The site on L-fucose mutarotase from Actinomycetes posed a problem of charge and water. Built largely from loops, it is rich in carboxylates and offers little hydrophobic surface, so a binder has to compensate for the water it strips from these polar groups.

Target sequence: MLLGIDPLLTGELLSALDAMGHSDGICVADAHFPAARLGRRVLDLPGAGTPAVVRAVRSVLPLDDTDPLDLMQPADDGRLPVQDELVTAARLDPAEARMVERHAFYDLAARCFVVVRTGETRTYGNAIVRKGVVPAAREGA

Starting minibinder, 63 residues: HLSEEEKKKILKQYSAIANALQPYWSQAKREAKQGDEEAKELAKIYKILLRMVYAAMKETQAQ

The two are predicted to dock like this:
Amino acid sequence: MLLGIDPLLTGELLSALDAMGHSDGICVADAHFPAARLGRRVLDLPGAGTPAVVRAVRSVLPLDDTDPLDLMQPADDGRLPVQDELVTAARLDPAEARMVERHAFYDLAARCFVVVRTGETRTYGNAIVRKGVVPAAREGA
Amino acid sequence: HLSEEEKKKILKQYSAIANALQPYWSQAKREAKQGDEEAKELAKIYKILLRMVYAAMKETQAQ
Repeated sequence: MLLGIDPLLTGELLSALDAMGHSDGICVADAHFPAARLGRRVLDLPGAGTPAVVRAVRSVLPLDDTDPLDLMQPADDGRLPVQDELVTAARLDPAEARMVERHAFYDLAARCFVVVRTGETRTYGNAIVRKGVVPAAREGA
Repeated sequence: HLSEEEKKKILKQYSAIANALQPYWSQAKREAKQGDEEAKELAKIYKILLRMVYAAMKETQAQ
């Protein structure tokens, strides 16, 4: 646990986030998601829900300008409460979340740099967050 | 007050509209990033349209 760093940002997760390139995705997966089958690199956060993990990631990760957040299209369409929480956690306008059909979402997740397997039990609680360009303002801090 | 079947029909229509608009907004954002001034304005317009669709979805779900 580090001062100024969300406790969910473990050393492994921070290492993965730092290593991601521009436009690389991180899939924050609910407990129903086939993370072990699809993810080439899987990190476990079983005590957390997906909105909390997205919020933690967003505290250190700049987002892609074009497609910052993908959510899995529910079977009955619309958006579920867990998905509203994911948009809020990403600090995005609701319009900035792209709804992706379930199988297409699996394909996108398989191409993500890392999949975080969480304890989120609500269905459709998955998100893909894409890394943007890191600001060069470090010296002014 | 809407029945669950009425909600499903309306939500399907809004999802189809959002899905149809999303690629155009993504493209306008890419072109705007490349300096296209008309694309900057289109990106603003598509964002407003998608916000309206999302707001309508939320209103429908609250019925």

The binder's first helix faced target residues D65–D67, D77, G78 and A95–R98, while its second faced R79, D84, D93 and P94. All structures and outcomes here came from computational prediction, and none was confirmed by experiment. Each mutant was compared with the working design, the best one found up to that point.

## Y54→S

Binder Y54, in helix 2, lay against target R79 and P94. Replacing it with serine was expected to hurt. The model could not place the mutant with confidence, but a small hydroxyl side chain probably could not cover the surface that the ring had. Tyrosine stayed.

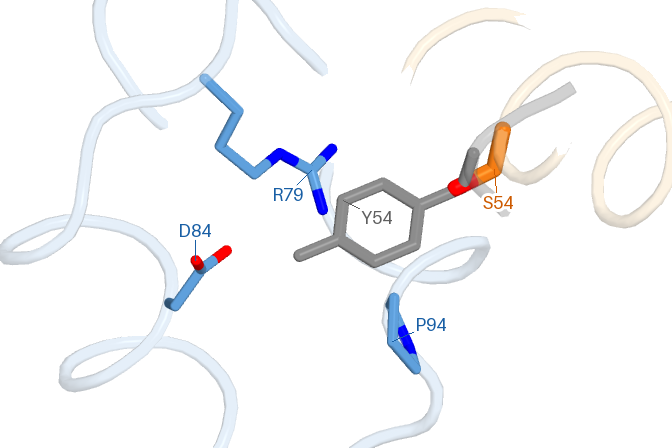
Y54→S near target R79, D84 and P94, with the old side chain gray, the new one orange and target residues blue. Only one of the repeated predictions is pictured each time, with dashes for its possible hydrogen bonds; the text counts only contacts that most of the models share.

## L11→F

In helix 1, binder L11 only grazed target D76 and D77. With phenylalanine there, the design was far less likely to bind, by the model. No reliable arrangement of the complex emerged. The rigid ring may have been too bulky beside this acidic loop, and leucine was retained.

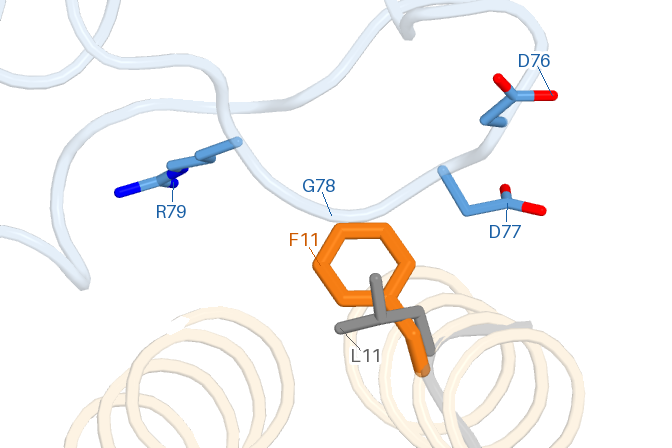
L11→F, with the mutant laid onto the earlier design's pose, beside target D76, D77, G78 and R79.

## K29→P

Binder K29, in helix 1, rested on target T66 and hydrogen-bonded to its backbone. Proline was predicted to destabilize the complex severely and was not adopted. The mutant's placement was uncertain. Proline cannot donate a hydrogen bond and tends to kink helices, so it may have cost both the contact and the local shape.

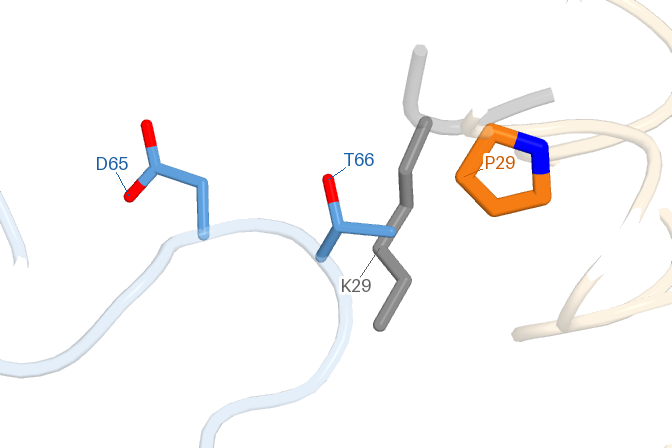
K29→P beside target D65 and T66.

## M57→Q

Binder M57, in helix 2, made only faint contact with target G78. Glutamine was expected to help, and this mutant became the working design. Q57 settled against G78. Glycine leaves the loop's backbone accessible, and an amide plausibly suited that polar surface better than a thioether.

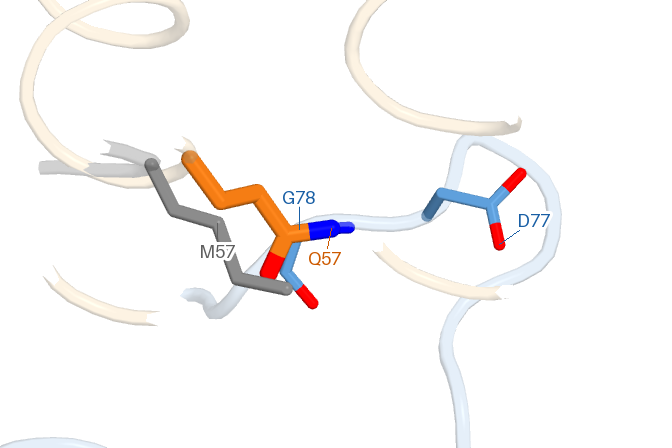
M57→Q beside target D77 and G78.

## Q22→E

Binder Q22, midway along helix 1, leaned on target R98. By the model, glutamate made binding much less likely, so glutamine remained. There was no dependable structure to inspect. Although glutamate can pair with arginine, a negative charge may have been unwelcome on so acidic a surface.

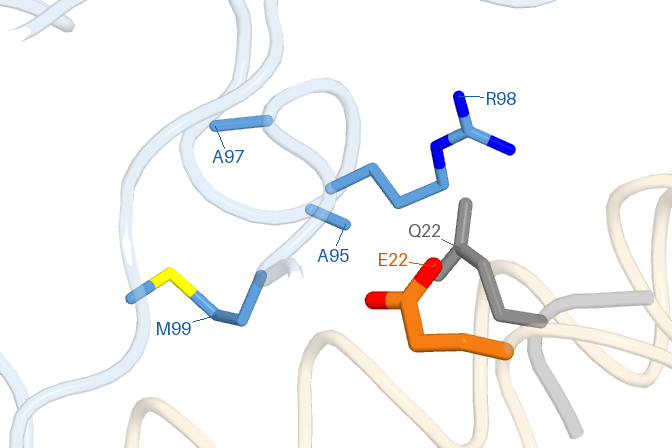
Q22→E with target A95, A97, R98 and M99.

## Q61→K

Near the end of helix 2, binder Q61 hydrogen-bonded to the backbone of target R79. Lysine was expected to hurt badly and was set aside. K61 still bonded to that backbone, but binder K58 lost its salt bridge to target D84. Another positive charge one helical turn away may have displaced K58.

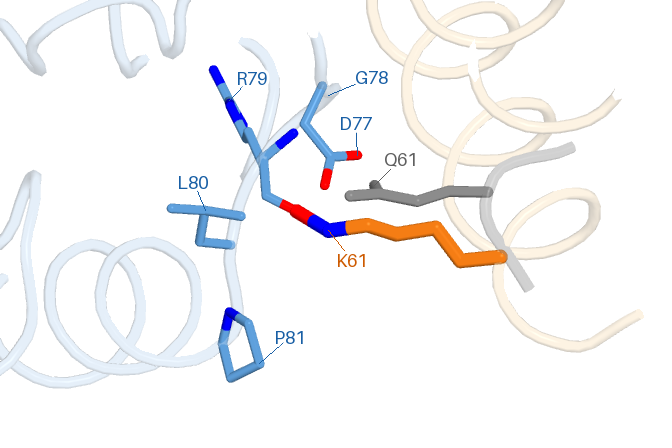
Q61→K along target residues D77 through P81.

## L50→Y

Binder L50, in helix 2, sat against target A95. Its replacement with tyrosine was predicted to destabilize the complex strongly. Y50 still met A95, but binder Y54 left target A95 and M99 and gained a hydrogen bond to D84, while binder Q57 came off target G78. The larger ring seemed to disturb the neighboring packing, and leucine was kept.

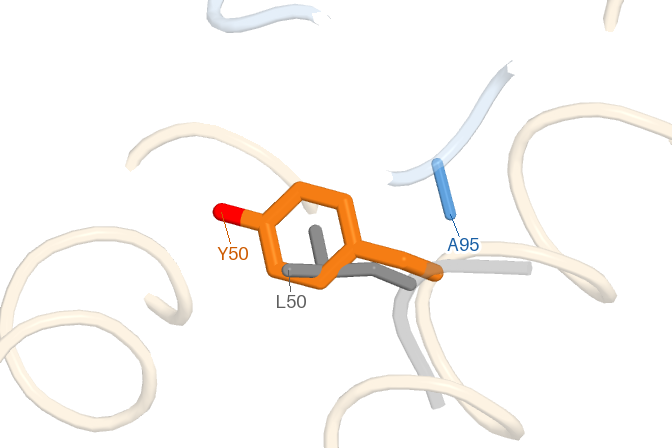
L50→Y beside target A95.

## S15→N

Binder S15, in helix 1, had hydrogen-bonded to the target at the start, but in the working design it only brushed target Q73, D77 and G78. Asparagine made the design more likely to bind, by the model, and was carried forward. N15 lay against Q73 and hydrogen-bonded to the D77 backbone. Its slightly longer reach probably closed the gap to the loop.

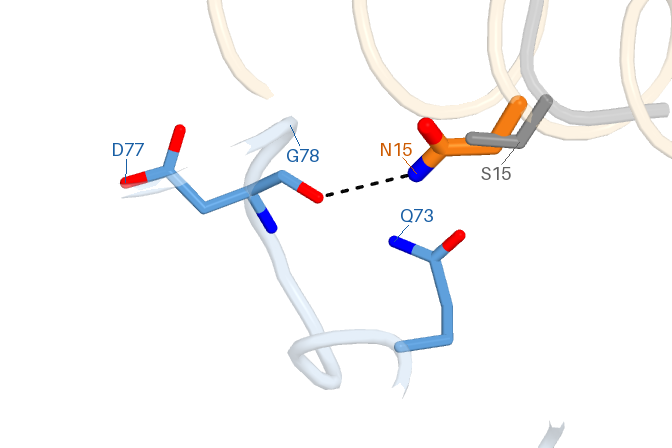
S15→N with target Q73, D77 and G78.

## L11→F alongside N15 and Q57

Binder L11 now rested against target D77, and phenylalanine was tried in this new setting. It was again expected to hurt greatly and was dropped. This time the ring could be seen contacting target D77 and G78, while binder Y54 lost a hydrogen bond to target R79. The added bulk may have shifted a loop that both binder helices engaged.

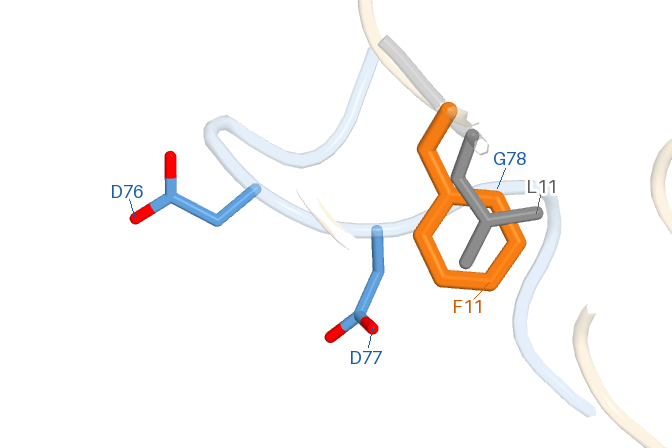
L11→F beside target D76, D77 and G78.

## Q22→F

Binder Q22, still against target R98, was changed to phenylalanine. The mutant was less likely to bind, by the model, and was not kept. F22 spread across target E96, A97 and R98, and binder K29 gained a hydrogen bond to the backbone of target D65. These gains did not explain the result. Taken with the glutamate mutant, it suggested a preference for a side chain both polar and neutral.

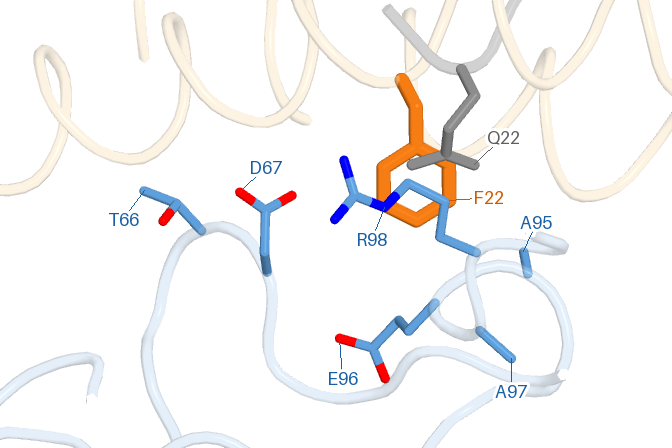
Q22→F with target T66, D67 and A95 through R98.

## W25→F

Binder W25, in helix 1, covered target A95 and E96. Phenylalanine was predicted to stabilize the complex and entered the working design. F25 itself scarcely reached those residues, but binder K47 now lay against target E96 and formed a salt bridge with it, and binder R30 met target T66. The smaller ring may have made room for lysine to reach the carboxylate.

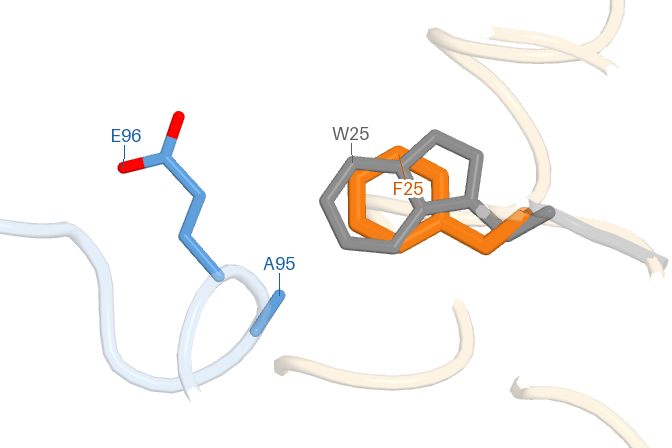
W25→F beside target A95 and E96.

## K58→H

In helix 2, binder K58 formed a salt bridge with target D84 and a hydrogen bond to the R79 backbone. Histidine was expected to hurt, so lysine stayed. H58 touched and hydrogen-bonded to D84, but the salt bridge and backbone bond were gone, as was the packing of binder K47 against target E96. A shorter, mostly neutral side chain was probably a poor substitute for lysine's reach and charge.

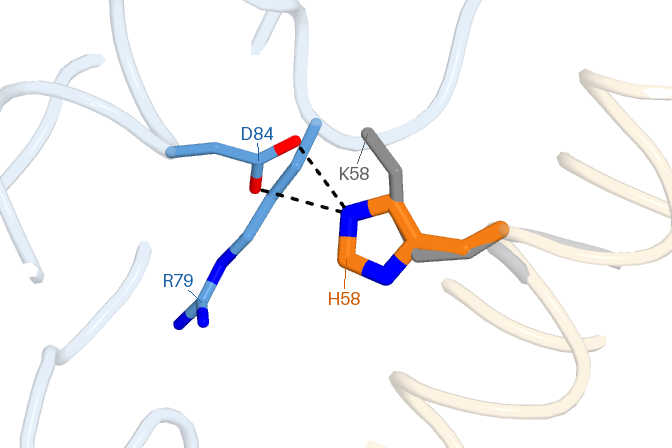
K58→H with target R79 and D84.

## Q57→M

Binder Q57 by now both lay on target G78 and hydrogen-bonded to the R79 backbone. Restoring methionine was predicted to destabilize the complex greatly. M57 only skimmed those residues, and binder K33 lost its packing against target D65. The reversal supported the inference that this position needed a polar partner for the loop backbone, and glutamine was retained.

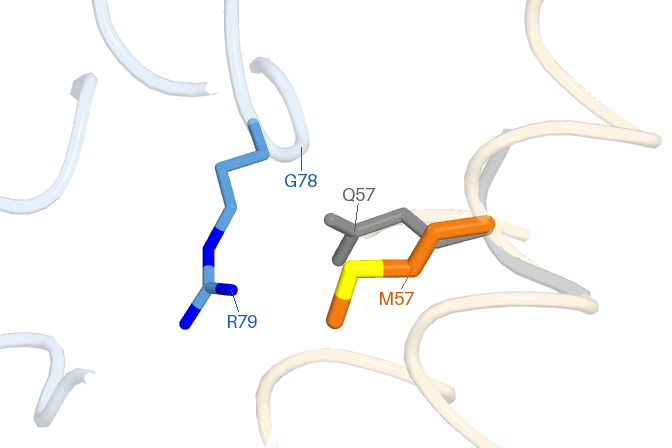
Q57→M beside target G78 and R79.

## K33→I

Binder K33, late in helix 1, lay against target D65 and formed a salt bridge with it. With isoleucine, the design was about as likely to bind as before, by the model. I33 preserved the packing without the charge pair, suggesting that this salt bridge contributed little, perhaps because water competed for it. The working design kept lysine.

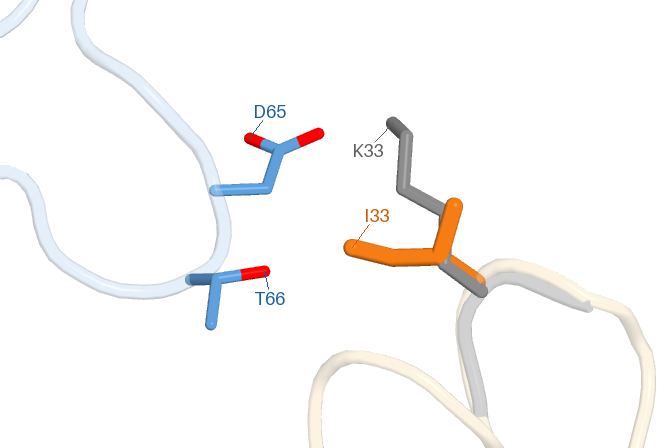
K33→I beside target D65 and T66.

## K44→E

Binder K44, in helix 2, had no persistent contact with the target. Reversing its charge with glutamate was expected to make little difference. E44 likewise found no lasting partner, although binder K47 lost its packing against target E96. The position was probably too far from the target for its charge to matter much, and the replacement was not carried forward.

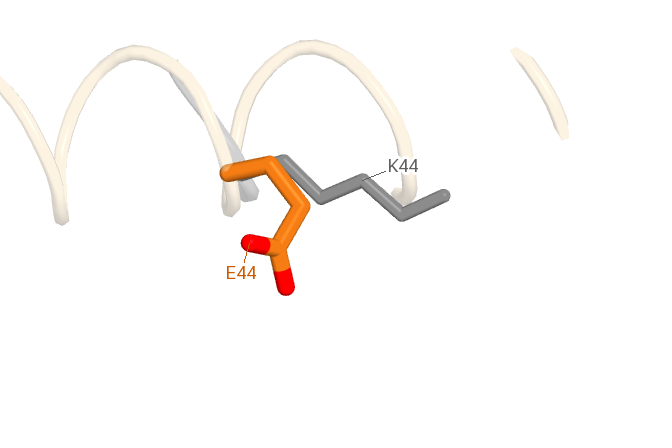
K44→E, with no target residue close enough to be drawn.

## Q61→N

Binder Q61 now hydrogen-bonded to target D77 as well as the R79 backbone. Shortening it to asparagine was predicted to destabilize the complex. N61 hardly reached either partner, binder Q57 came away from target G78, and binder K58 lost its bond to the R79 backbone. Together with the lysine mutant, this suggested that both glutamine's length and its neutral amide mattered. Glutamine stayed.

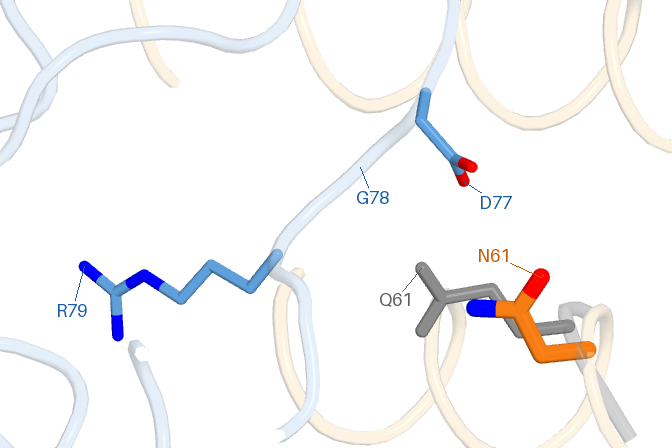
Q61→N with target D77, G78 and R79.

## The final design

The best design combined M57→Q, S15→N and W25→F. By the model, it was far more likely to bind than the starting design, and its interface was predicted with confidence.

Final sequence: HLSEEEKKKILKQYNAIANALQPYFSQAKREAKQGDEEAKELAKIYKILLRMVYAAQKETQAQ

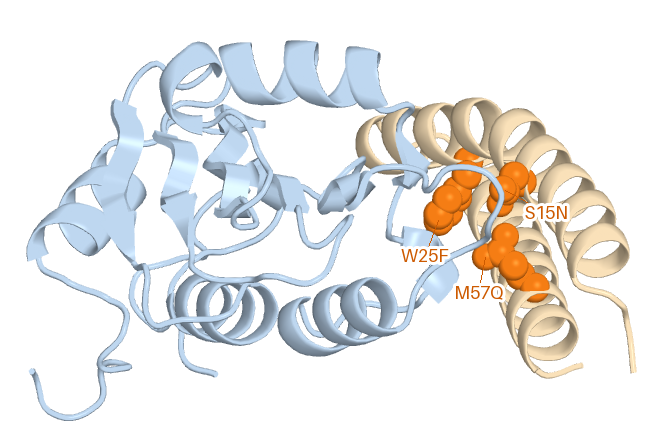
The whole final complex, with the target pale blue, the binder pale orange, and the changed binder side chains N15, F25 and Q57 as orange spheres.

## What this target wanted

The predictions favored neutral amides facing the target's Q73–R79 loop: binder N15, Q57 and Q61 each hydrogen-bonded to its backbone. They also favored lysine at binder position 58, paired with target D84. Binder K47 and R51 paired with target E96 and D93, and binder S26 hydrogen-bonded to target D67, though none of these was varied. Along helix 1, the preferred residues were glutamine at 22 against target R98 and lysine at 29 against target T66.

For packing, the predictions favored a particular size at each binder position: leucine at 11 and 50, tyrosine at 54 across target R79, A95 and M99, and phenylalanine over tryptophan at 25. Binder positions 33 and 44 tolerated the replacements tried. The predictions argued against aromatic rings at 11, 22 and 50, a negative charge at 22, proline at 29, serine at 54, methionine at 57, histidine at 58, and either lysine or a shorter amide at 61.